# Nanobody changes at a surface of segregation and condensation protein B

A loop proline, with short strands and a run of acidic helix residues nearby, marks the site examined here on segregation and condensation protein B from Bacillus licheniformis. The binder is a nanobody. All structures and binding outcomes are computed predictions, and none has been measured.

Target sequence: MTLDIVNWKAIVEALLYAAGDEGLTKKQLLSVLEVDEAELLDIMLDVKETYEKEDRGIELVEYADTYMLSTKKEFAVYLKKLIEAPSKGLSQAALEVLAIVSYKQPITRAEVEEIRGVKSERILQSLVAKALLCEVGRADGPGRAILYGTTETFLEQFGLKTLEELPPLPENVEEDGVQEEADLFFENFNQTFEDLK

Starting nanobody: QVQLVESGGGLVQAGGSLRLSCAASGFTYSTAFMAWYRQAPGKEREWVAAINLARGGTRYADSVKGRFTISRDNAKNTVYLQMNSLKPEDTAVYYCNVVEALRGGYIEEYWGQGTQVTVSA

In silico complex, binder last:
């Protein structure tokens, strides 16, 4: 009876909460839950419907093959009133992406990845879900790539009044080490925020 | 209250130049982005260029790279689009767009009424 029913919704909620800003891929969920793809689809649709109810402040977000929990956009007015930022539990990778975007915005995912030398889709999704980044436009070209920018939440969490408070990048970087450029952005970012970690 | 006023459109021969202006007020520059879009008759609106008003970072559509330059004058609350080496395919209504990136990931988006650019062969 109820004792024998697997509470998939509670399990998925706990997993997504624990995964935090990186979320979980479809493949990870298949492996952990030990279900097939059709079963996972049914479970995730049920989870999504649960969060669609008007008495829930969070929602299930799906981007590409990754799932995560995020606050609902209709509550942004109330979230704007929140004085202090979310926890400072951002990963090193998230801080690197934030640094790149803060200096180079408006910027696409492909351009972030070019600078970092590694895939960054999940990190960008996570930073958008945390309201530290948002879509500020769409670039021309295949797929109409999202242009990312930092938000007022970003400025507040990092104690900035304007982005001009970030130190300037050295202009004579010989380039073009893509990894070297990313390290430079991150290093300058950290110098501004000595206690971020 | 946000207000956007475009100007500088007109008729020009291929190879010529025009400078579009967008006077914008009523928002904060710390989280604002301005962009130019264009829409040719019978086509969908397409993005042309964008600028971060706080730091001046710019982006361009491939079709206009090297010919168009977006710039800002924050003292005058104005963004410019310098259009050089114009081609007949640049003929469109050009729209100024402002996006404010607010708390909670909230976006405020504003559009001007547009200015016609016509490039004759």
């Amino acid at each position: 009876m109820t004792l024998d029913i697997v509470n998939w919704k509670a399990i998925v909620e706990a997993l997504l909460y624990a995964a935090g800003d990186e979320g979980l891929t479809k493949k990870q969920l298949l492996s952990v839950l030990e279900v097939d793809e059709a079963e996972l689809l049914d479970i995730m649709l049920d989870v999504k419907e649960t969060y669609e109810k008007e008495d829930r402040g969070i929602e299930l977000v799906e981007y590409a093959d990754t799932y995560m929990l995020s606050t609902k956009k209709e509550f942004a007015v109330y979230l704007k009133k929140l004085i202090e930022a979310p926890s400072k539990g951002l990963s090193q990778a998230a801080l690197e992406v934030l640094a790149i975007v803060s200096y180079k915005q408006p910027i696409t995912r492909a351009e972030v990845e070019e600078i970092r030398g590694v895939k960054s889709e999940r990190i960008l999704q996570s930073l958008v879900a945390k309201a530290l980044l948002c879509e500020v436009g769409r670039a021309d070209g295949p797929g109409r790539a999202i242009l990312y920018g930092t938000t007022e939440t970003f400025l507040e969490q990092f104690g900035l009044k304007t982005l001009e408070e970030l130190p300037p990048l050295p202009e004579n970087v010989e380039e073009d080490g893509v990894q070297e450029e990313a390290d430079l952005f991150f290093e300058n970012f950290n110098q501004t925020f000595e206690d971020l970690k | 209250q946000v207000q956007l006023v475009e100007s500088g459109g007109g008729l020009v021969q291929a190879g010529g130049s025009l400078r579009l202006s967008c006077a914008a007020s009523g928002f904060t520059y710390s989280t604002a982005f301005m962009a130019w879009y264009r829409q040719a008759p019978g086509k969908e609106r397409e993005w042309v260029a964008a600028i971060n008003l706080a730091r001046g970072g710019t982006r361009y559509a491939d079709s206009v790279k090297g010919r168009f330059t977006i710039s800002r004058d924050n003292a005058k609350n104005t963004v410019y689009l310098q259009m050089n080496s114009l081609k007949p395919e640049d003929t469109a209504v050009y729209y100024c767009n402002v996006v404010e990136a607010l708390r909670g990931g909230y976006i405020e988006e504003y559009w001007g009424q547009g200015t016609q650019v016509t490039v004759s062969a």

Numbering is sequential along each chain, with no antibody scheme. Each mutant is built on and compared with the template, the best design so far.

## T28S and Y106P

After T28S and Y106P, the binder is predicted to hold the target far more loosely than the template does. Neither Thr28 in CDR1 nor Tyr106 in CDR3 has a steady target contact, yet the mutant cannot be placed reliably. Proline may distort CDR3, though the changes are not separated.

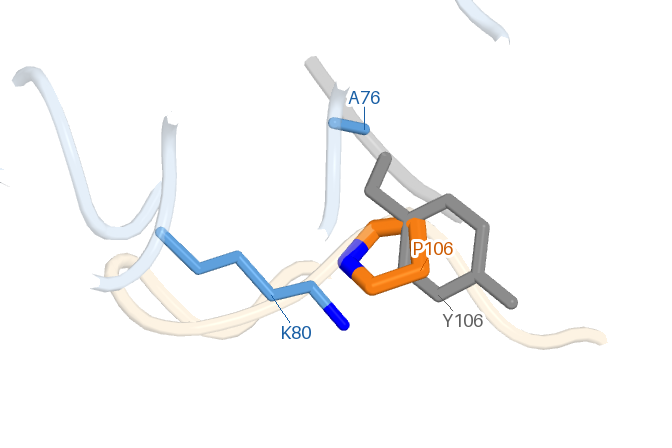
Y106P laid onto the template's pose near target Ala76 and Lys80, with the old side chain gray, the new one orange and target residues blue. In every panel, a dashed line is a polar contact in that particular model; the text follows the consensus of the predictions, so the two can differ.

## G57H and L102I

Here G57H and L102I sharply lower predicted binding. In the template, CDR2 Gly57 grazes target Gln105 and Pro106, and CDR3 Leu102 rests on target Glu152. The mutant has no dependable pose. Histidine may crowd the target loop, or the β-branched isoleucine may reshape CDR3.

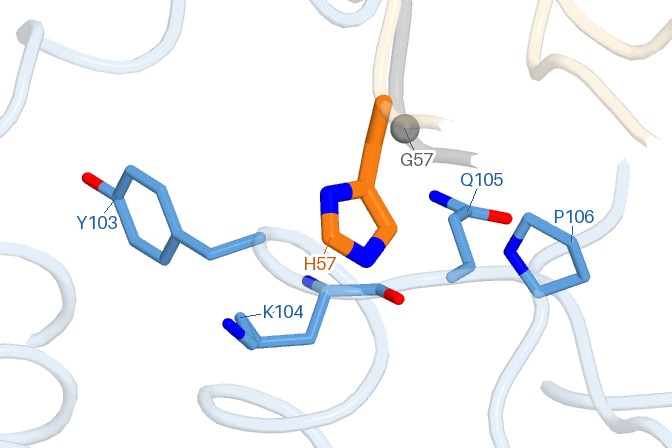
G57H beside target Tyr103, Lys104, Gln105 and Pro106.

## A54V

The computed verdict on A54V is inconsequential. In CDR2, valine keeps alanine's contact with target Leu163 and also reaches Glu164, while binder Arg59 gains hydrogen bonds to the target backbone. There seems to be room for the larger side chain but no clear reward, so the template stays.

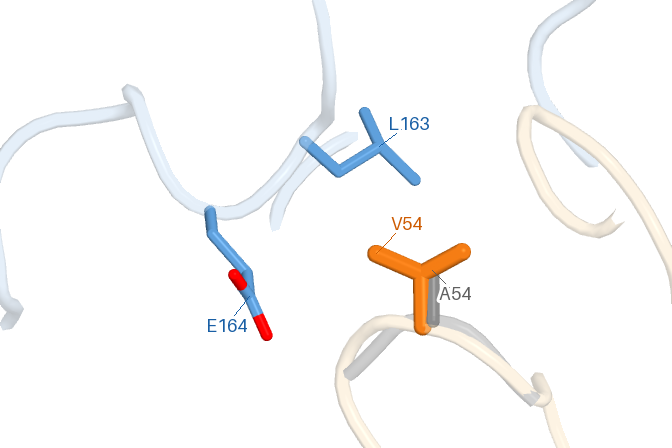
A54V near target Leu163 and Glu164, with the old binder laid onto the new pose.

## T28D and R55Y

For T28D with R55Y, the model gives improved binding. Asp28 forms a salt bridge with target Lys73, although it also sits near the like charge of target Glu152. In CDR2, Tyr55 lies against target Tyr103 and Leu163 as arginine did, without the hydrogen bond to the Leu163 backbone. Binder Arg103 and Tyr106 now meet target Tyr63.

The gain could come from the charge pair, from an uncharged ring suiting a hydrophobic patch, or from the CDR3 contacts. This mutant becomes the template.

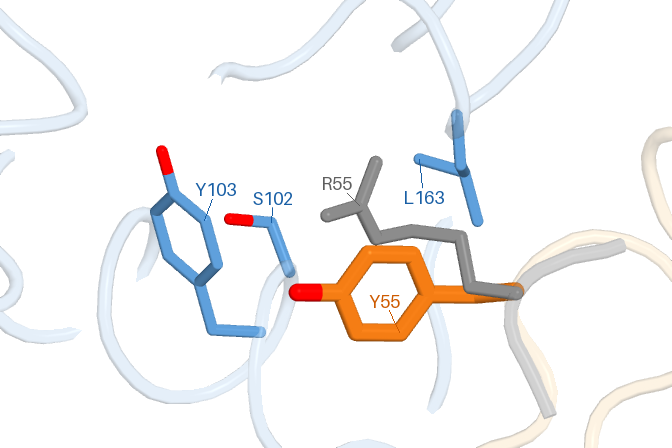
R55Y near target Ser102, Tyr103 and Leu163, with the old binder laid onto the new pose.

## S30R and G57N

In the S30R and G57N mutant, the modelled bond with the target is weaker than in the template. CDR1 Arg30 keeps serine's contact with target Thr162 and pairs with Glu152. Binder Asn57 hydrogen-bonds to the backbone of target Tyr103 and Gln105. However, the Asp28 salt bridge disappears, binder Trp47 leaves target Leu147, and binder Asn52 leaves target Gln105. These losses may outweigh the new polar bonds.

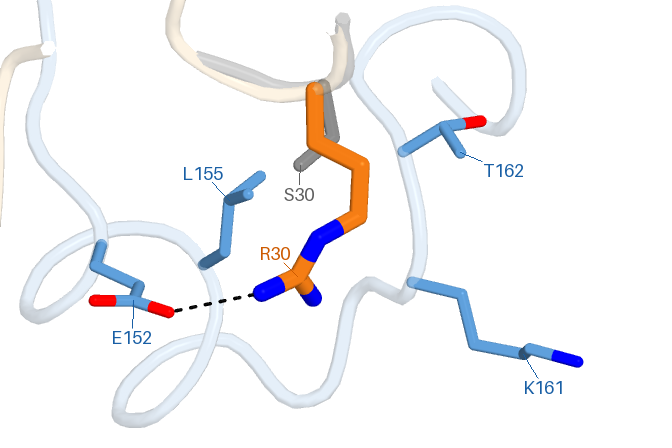
S30R among target Glu152, Leu155, Lys161 and Thr162.

## G57R and G104L

After G57R and G104L, the binder's expected grip is much looser than the template's. No trustworthy pose emerges. In the template, the backbone of CDR3 Gly104 hydrogen-bonds to target Thr153. Both changes put bulk where glycine lies close to the target, so either could clash or strain its loop.

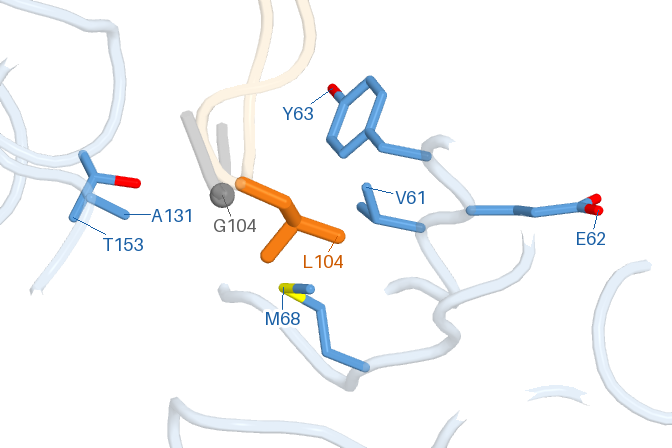
G104L laid onto the template's pose, with target Val61, Glu62, Tyr63, Met68, Ala131 and Thr153.

## F33E

Here F33E alone greatly lowers predicted binding. CDR1 Phe33 nestles against target Gln105, Pro106, Val136 and Gly149, whereas the glutamate mutant finds no convincing placement. Losing the ring and burying a charge on this largely nonpolar surface are both plausible costs.

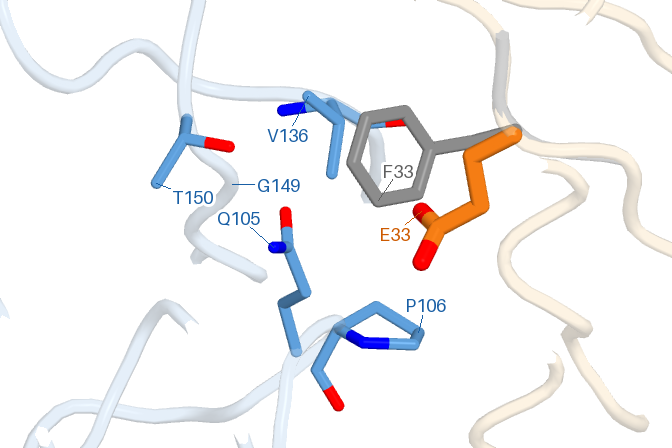
F33E laid onto the template's pose, with target Gln105, Pro106, Val136, Gly149 and Thr150.

## N52D and L102I

The computed verdict on N52D with L102I is strongly detrimental. In the template, CDR2 Asn52 touches target Gln105, and binder Leu102 now leans on target Tyr63. The mutant's pose is too uncertain to read. L102I has appeared in two steep declines, which makes it suspect, but a new negative charge at the interface could also be responsible.

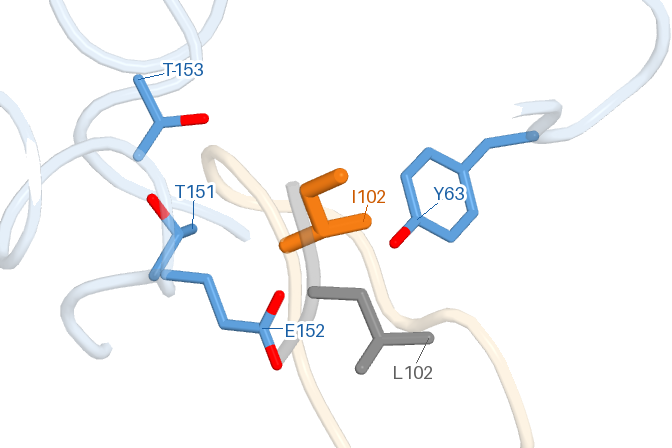
L102I laid onto the template's pose, with target Tyr63, Thr151, Glu152 and Thr153.

## Y106L

For Y106L, the model gives impaired binding. Binder Tyr106 covers target Tyr63 and Ala64. Leucine reaches only Tyr63, and binder Arg103 loses its own contact with that residue. The broad aromatic ring probably fits this patch better and may help position the rest of CDR3.

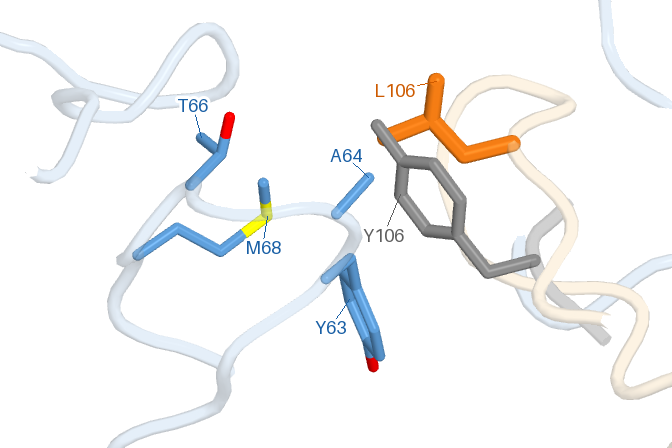
Y106L beside target Tyr63, Ala64, Thr66 and Met68.

## G57M and Y106N

In the G57M and Y106N mutant, predicted binding is weaker than in the template. Met57 only skims the target loop around Gln105, and Asn106 keeps none of tyrosine's steady contacts. The Asp28 salt bridge and binder Leu102's contact with target Tyr63 also go. The result fits a useful ring at binder position 106, though methionine may share the blame.

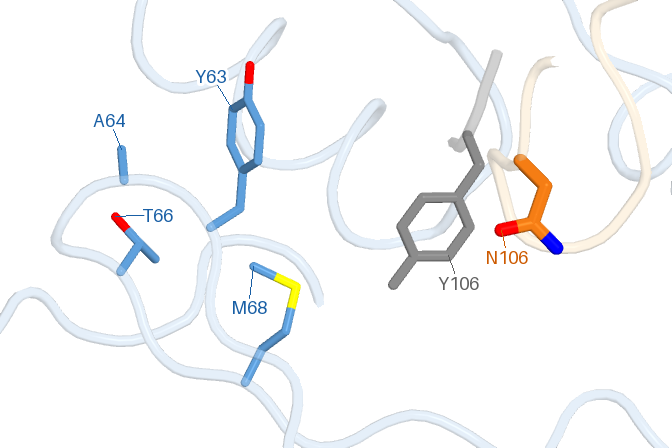
Y106N beside target Tyr63, Ala64, Thr66 and Met68.

## M34V and Y55L

After M34V and Y55L, the binder is predicted to hold on more tightly than the template does. Leu55 gives up target Tyr103, keeps Leu163 and adds Glu164, while binder Ala54 returns to target Leu163. The smaller side chain may let CDR2 settle against this helix.

CDR1 position 34 has no steady target contact as methionine or valine, but an indirect effect remains possible. Both changes enter the template.

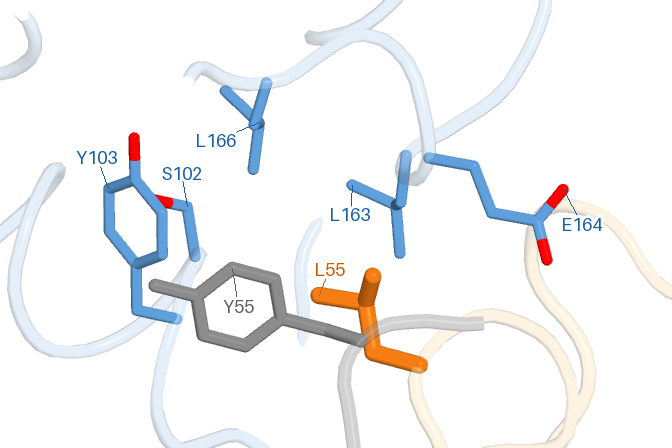
Y55L among target Ser102, Tyr103, Leu163, Glu164 and Leu166.

## R59L

Here R59L raises predicted binding. CDR2 Arg59 touches target Pro106 and forms a salt bridge with Glu111, while leucine keeps only the proline contact. The contacts alone do not explain the gain. One possibility is that the salt bridge fails to repay the cost of desolvating and immobilizing arginine, whereas leucine covers the proline cheaply. Leu59 is carried forward.

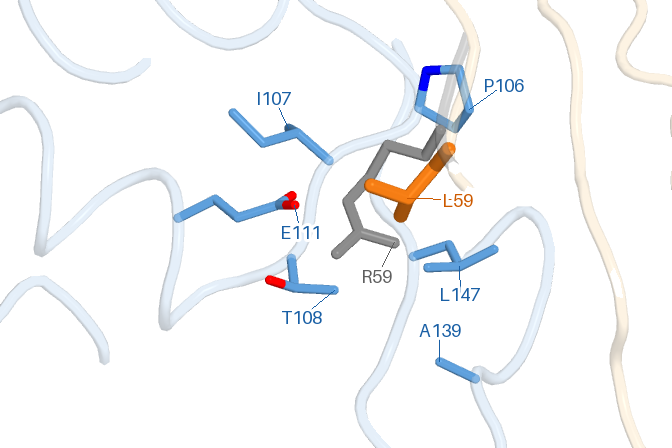
R59L with target Pro106, Ile107, Thr108, Glu111, Ala139 and Leu147.

## S30R and G57N on the Leu59 template

The computed verdict on S30R with G57N is now inconsequential. Arg30 again pairs with target Glu152 and now hydrogen-bonds to the Lys161 backbone, which serine only brushed. Asn57 again bonds to the backbone of target Tyr103 and Gln105. Meanwhile, binder Thr31 leaves target Thr151, and binder Leu55 leaves target Glu164.

Gains and losses seem to cancel, and the template is unchanged. The same pair was harmful earlier, so its effect appears to depend on the surrounding sequence.

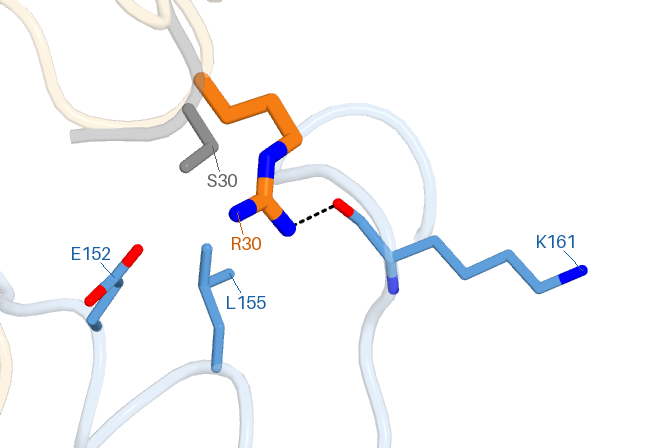
S30R near target Glu152, Leu155 and Lys161.

## L55I and G105Y

For L55I with G105Y, the model gives severely impaired binding. Ile55 retains target Leu163 but loses Glu164. In CDR3, Gly105 lightly touches target Ala131, Cys134 and Thr151, while Tyr105 lies against Val128 and Ala129 and hydrogen-bonds to the latter's backbone. These contacts do not account for so large a drop. Loop strain from replacing glycine, or a poorer fit of isoleucine, might.

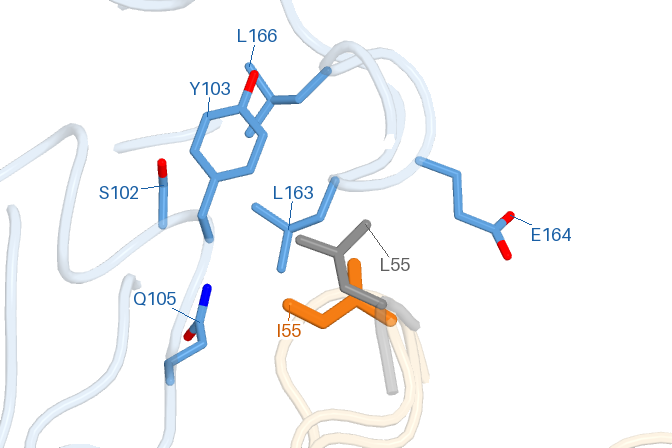
L55I among target Ser102, Tyr103, Gln105, Leu163, Glu164 and Leu166.

## F33S and I51L

In the F33S and I51L mutant, the modelled bond with the target is far weaker than in the template. No reliable complex is obtained. CDR2 Ile51 has only a glancing contact with target Pro106, so loss of the well-seated Phe33 ring is the likelier cause. That agrees with F33E, although I51L is not cleared.

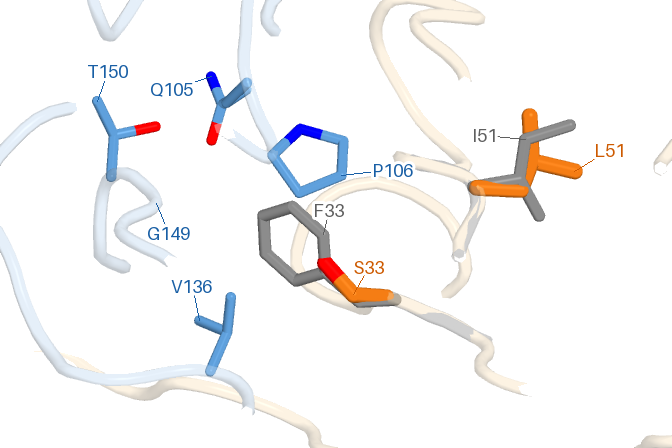
F33S and I51L laid onto the template's pose, with target Gln105, Pro106, Val136, Gly149 and Thr150.

## L59R and E100R

After L59R and E100R, the binder is expected to hold on far more loosely than the template does. Arg59 restores the salt bridge to target Glu111. CDR3 Arg100 forms another with target Glu152, where Glu100 had no steady contact. Undoing R59L probably explains part of the loss, and E100R may disturb CDR3 next to binder Ala101, whose backbone bonds to that same target glutamate in the template.

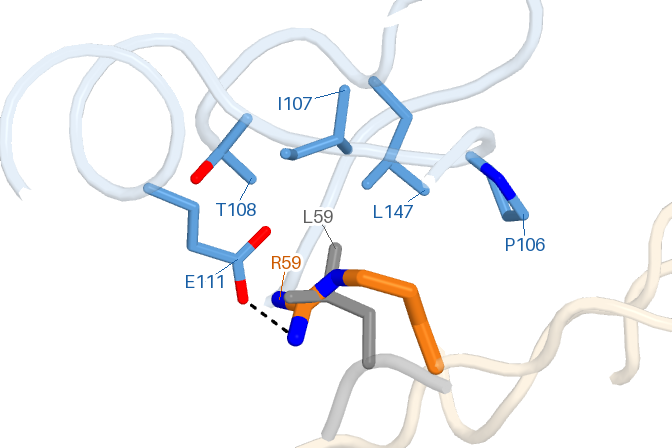
L59R with target Pro106, Ile107, Thr108, Glu111 and Leu147.

## The resulting design

The best design is the R59L mutant, which carries T28D, M34V, R55L and R59L relative to the start. Its predicted binding is far better than the starting nanobody's, and its interface is modelled with confidence.

Final nanobody: QVQLVESGGGLVQAGGSLRLSCAASGFDYSTAFVAWYRQAPGKEREWVAAINLALGGTLYADSVKGRFTISRDNAKNTVYLQMNSLKPEDTAVYYCNVVEALRGGYIEEYWGQGTQVTVSA

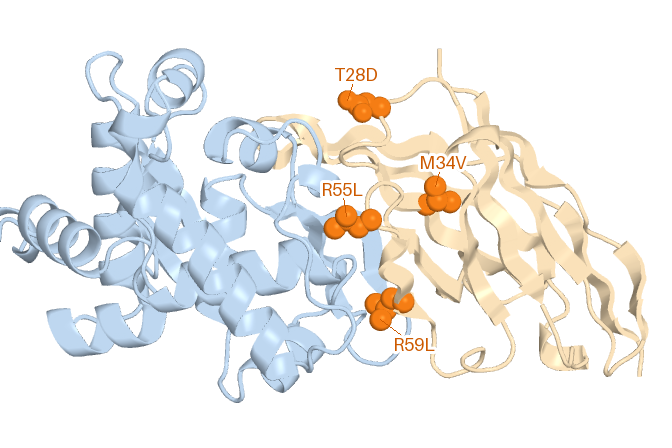
The whole final complex, with the target pale blue, the binder pale orange and side chains that differ from the start as orange spheres.

## What this target wants from a binder

The predictions favor a largely nonpolar center, with binder Phe33 over target Pro106 and Val136, supported by binder Trp47 on target Ala139 and Leu147 and binder Val99 on target Val136. Leucine is preferred to arginine at binder position 59, against the proline. Leucine also appears to suit position 55, against target Leu163, though it arrives together with Val34. Asp28 is likewise never tested alone, and its salt bridge is absent from the final interface.

In CDR3, the favored design keeps backbone hydrogen bonds from Ala101 and Gly104 to target Glu152 and Thr153, and a salt bridge from Arg103 to target Glu156. Tyrosine outperforms leucine at binder position 106, although it is not a steady contact in the final model.

The predictions argue against charged or small polar replacements for Phe33. Less directly, since these changes come in pairs, they discourage bulk at binder Gly57, Gly104 and Gly105, isoleucine at 102 and proline at 106. Extra salt bridges are a poor guide here: no mutant that adds an arginine against target Glu152 improves predicted binding.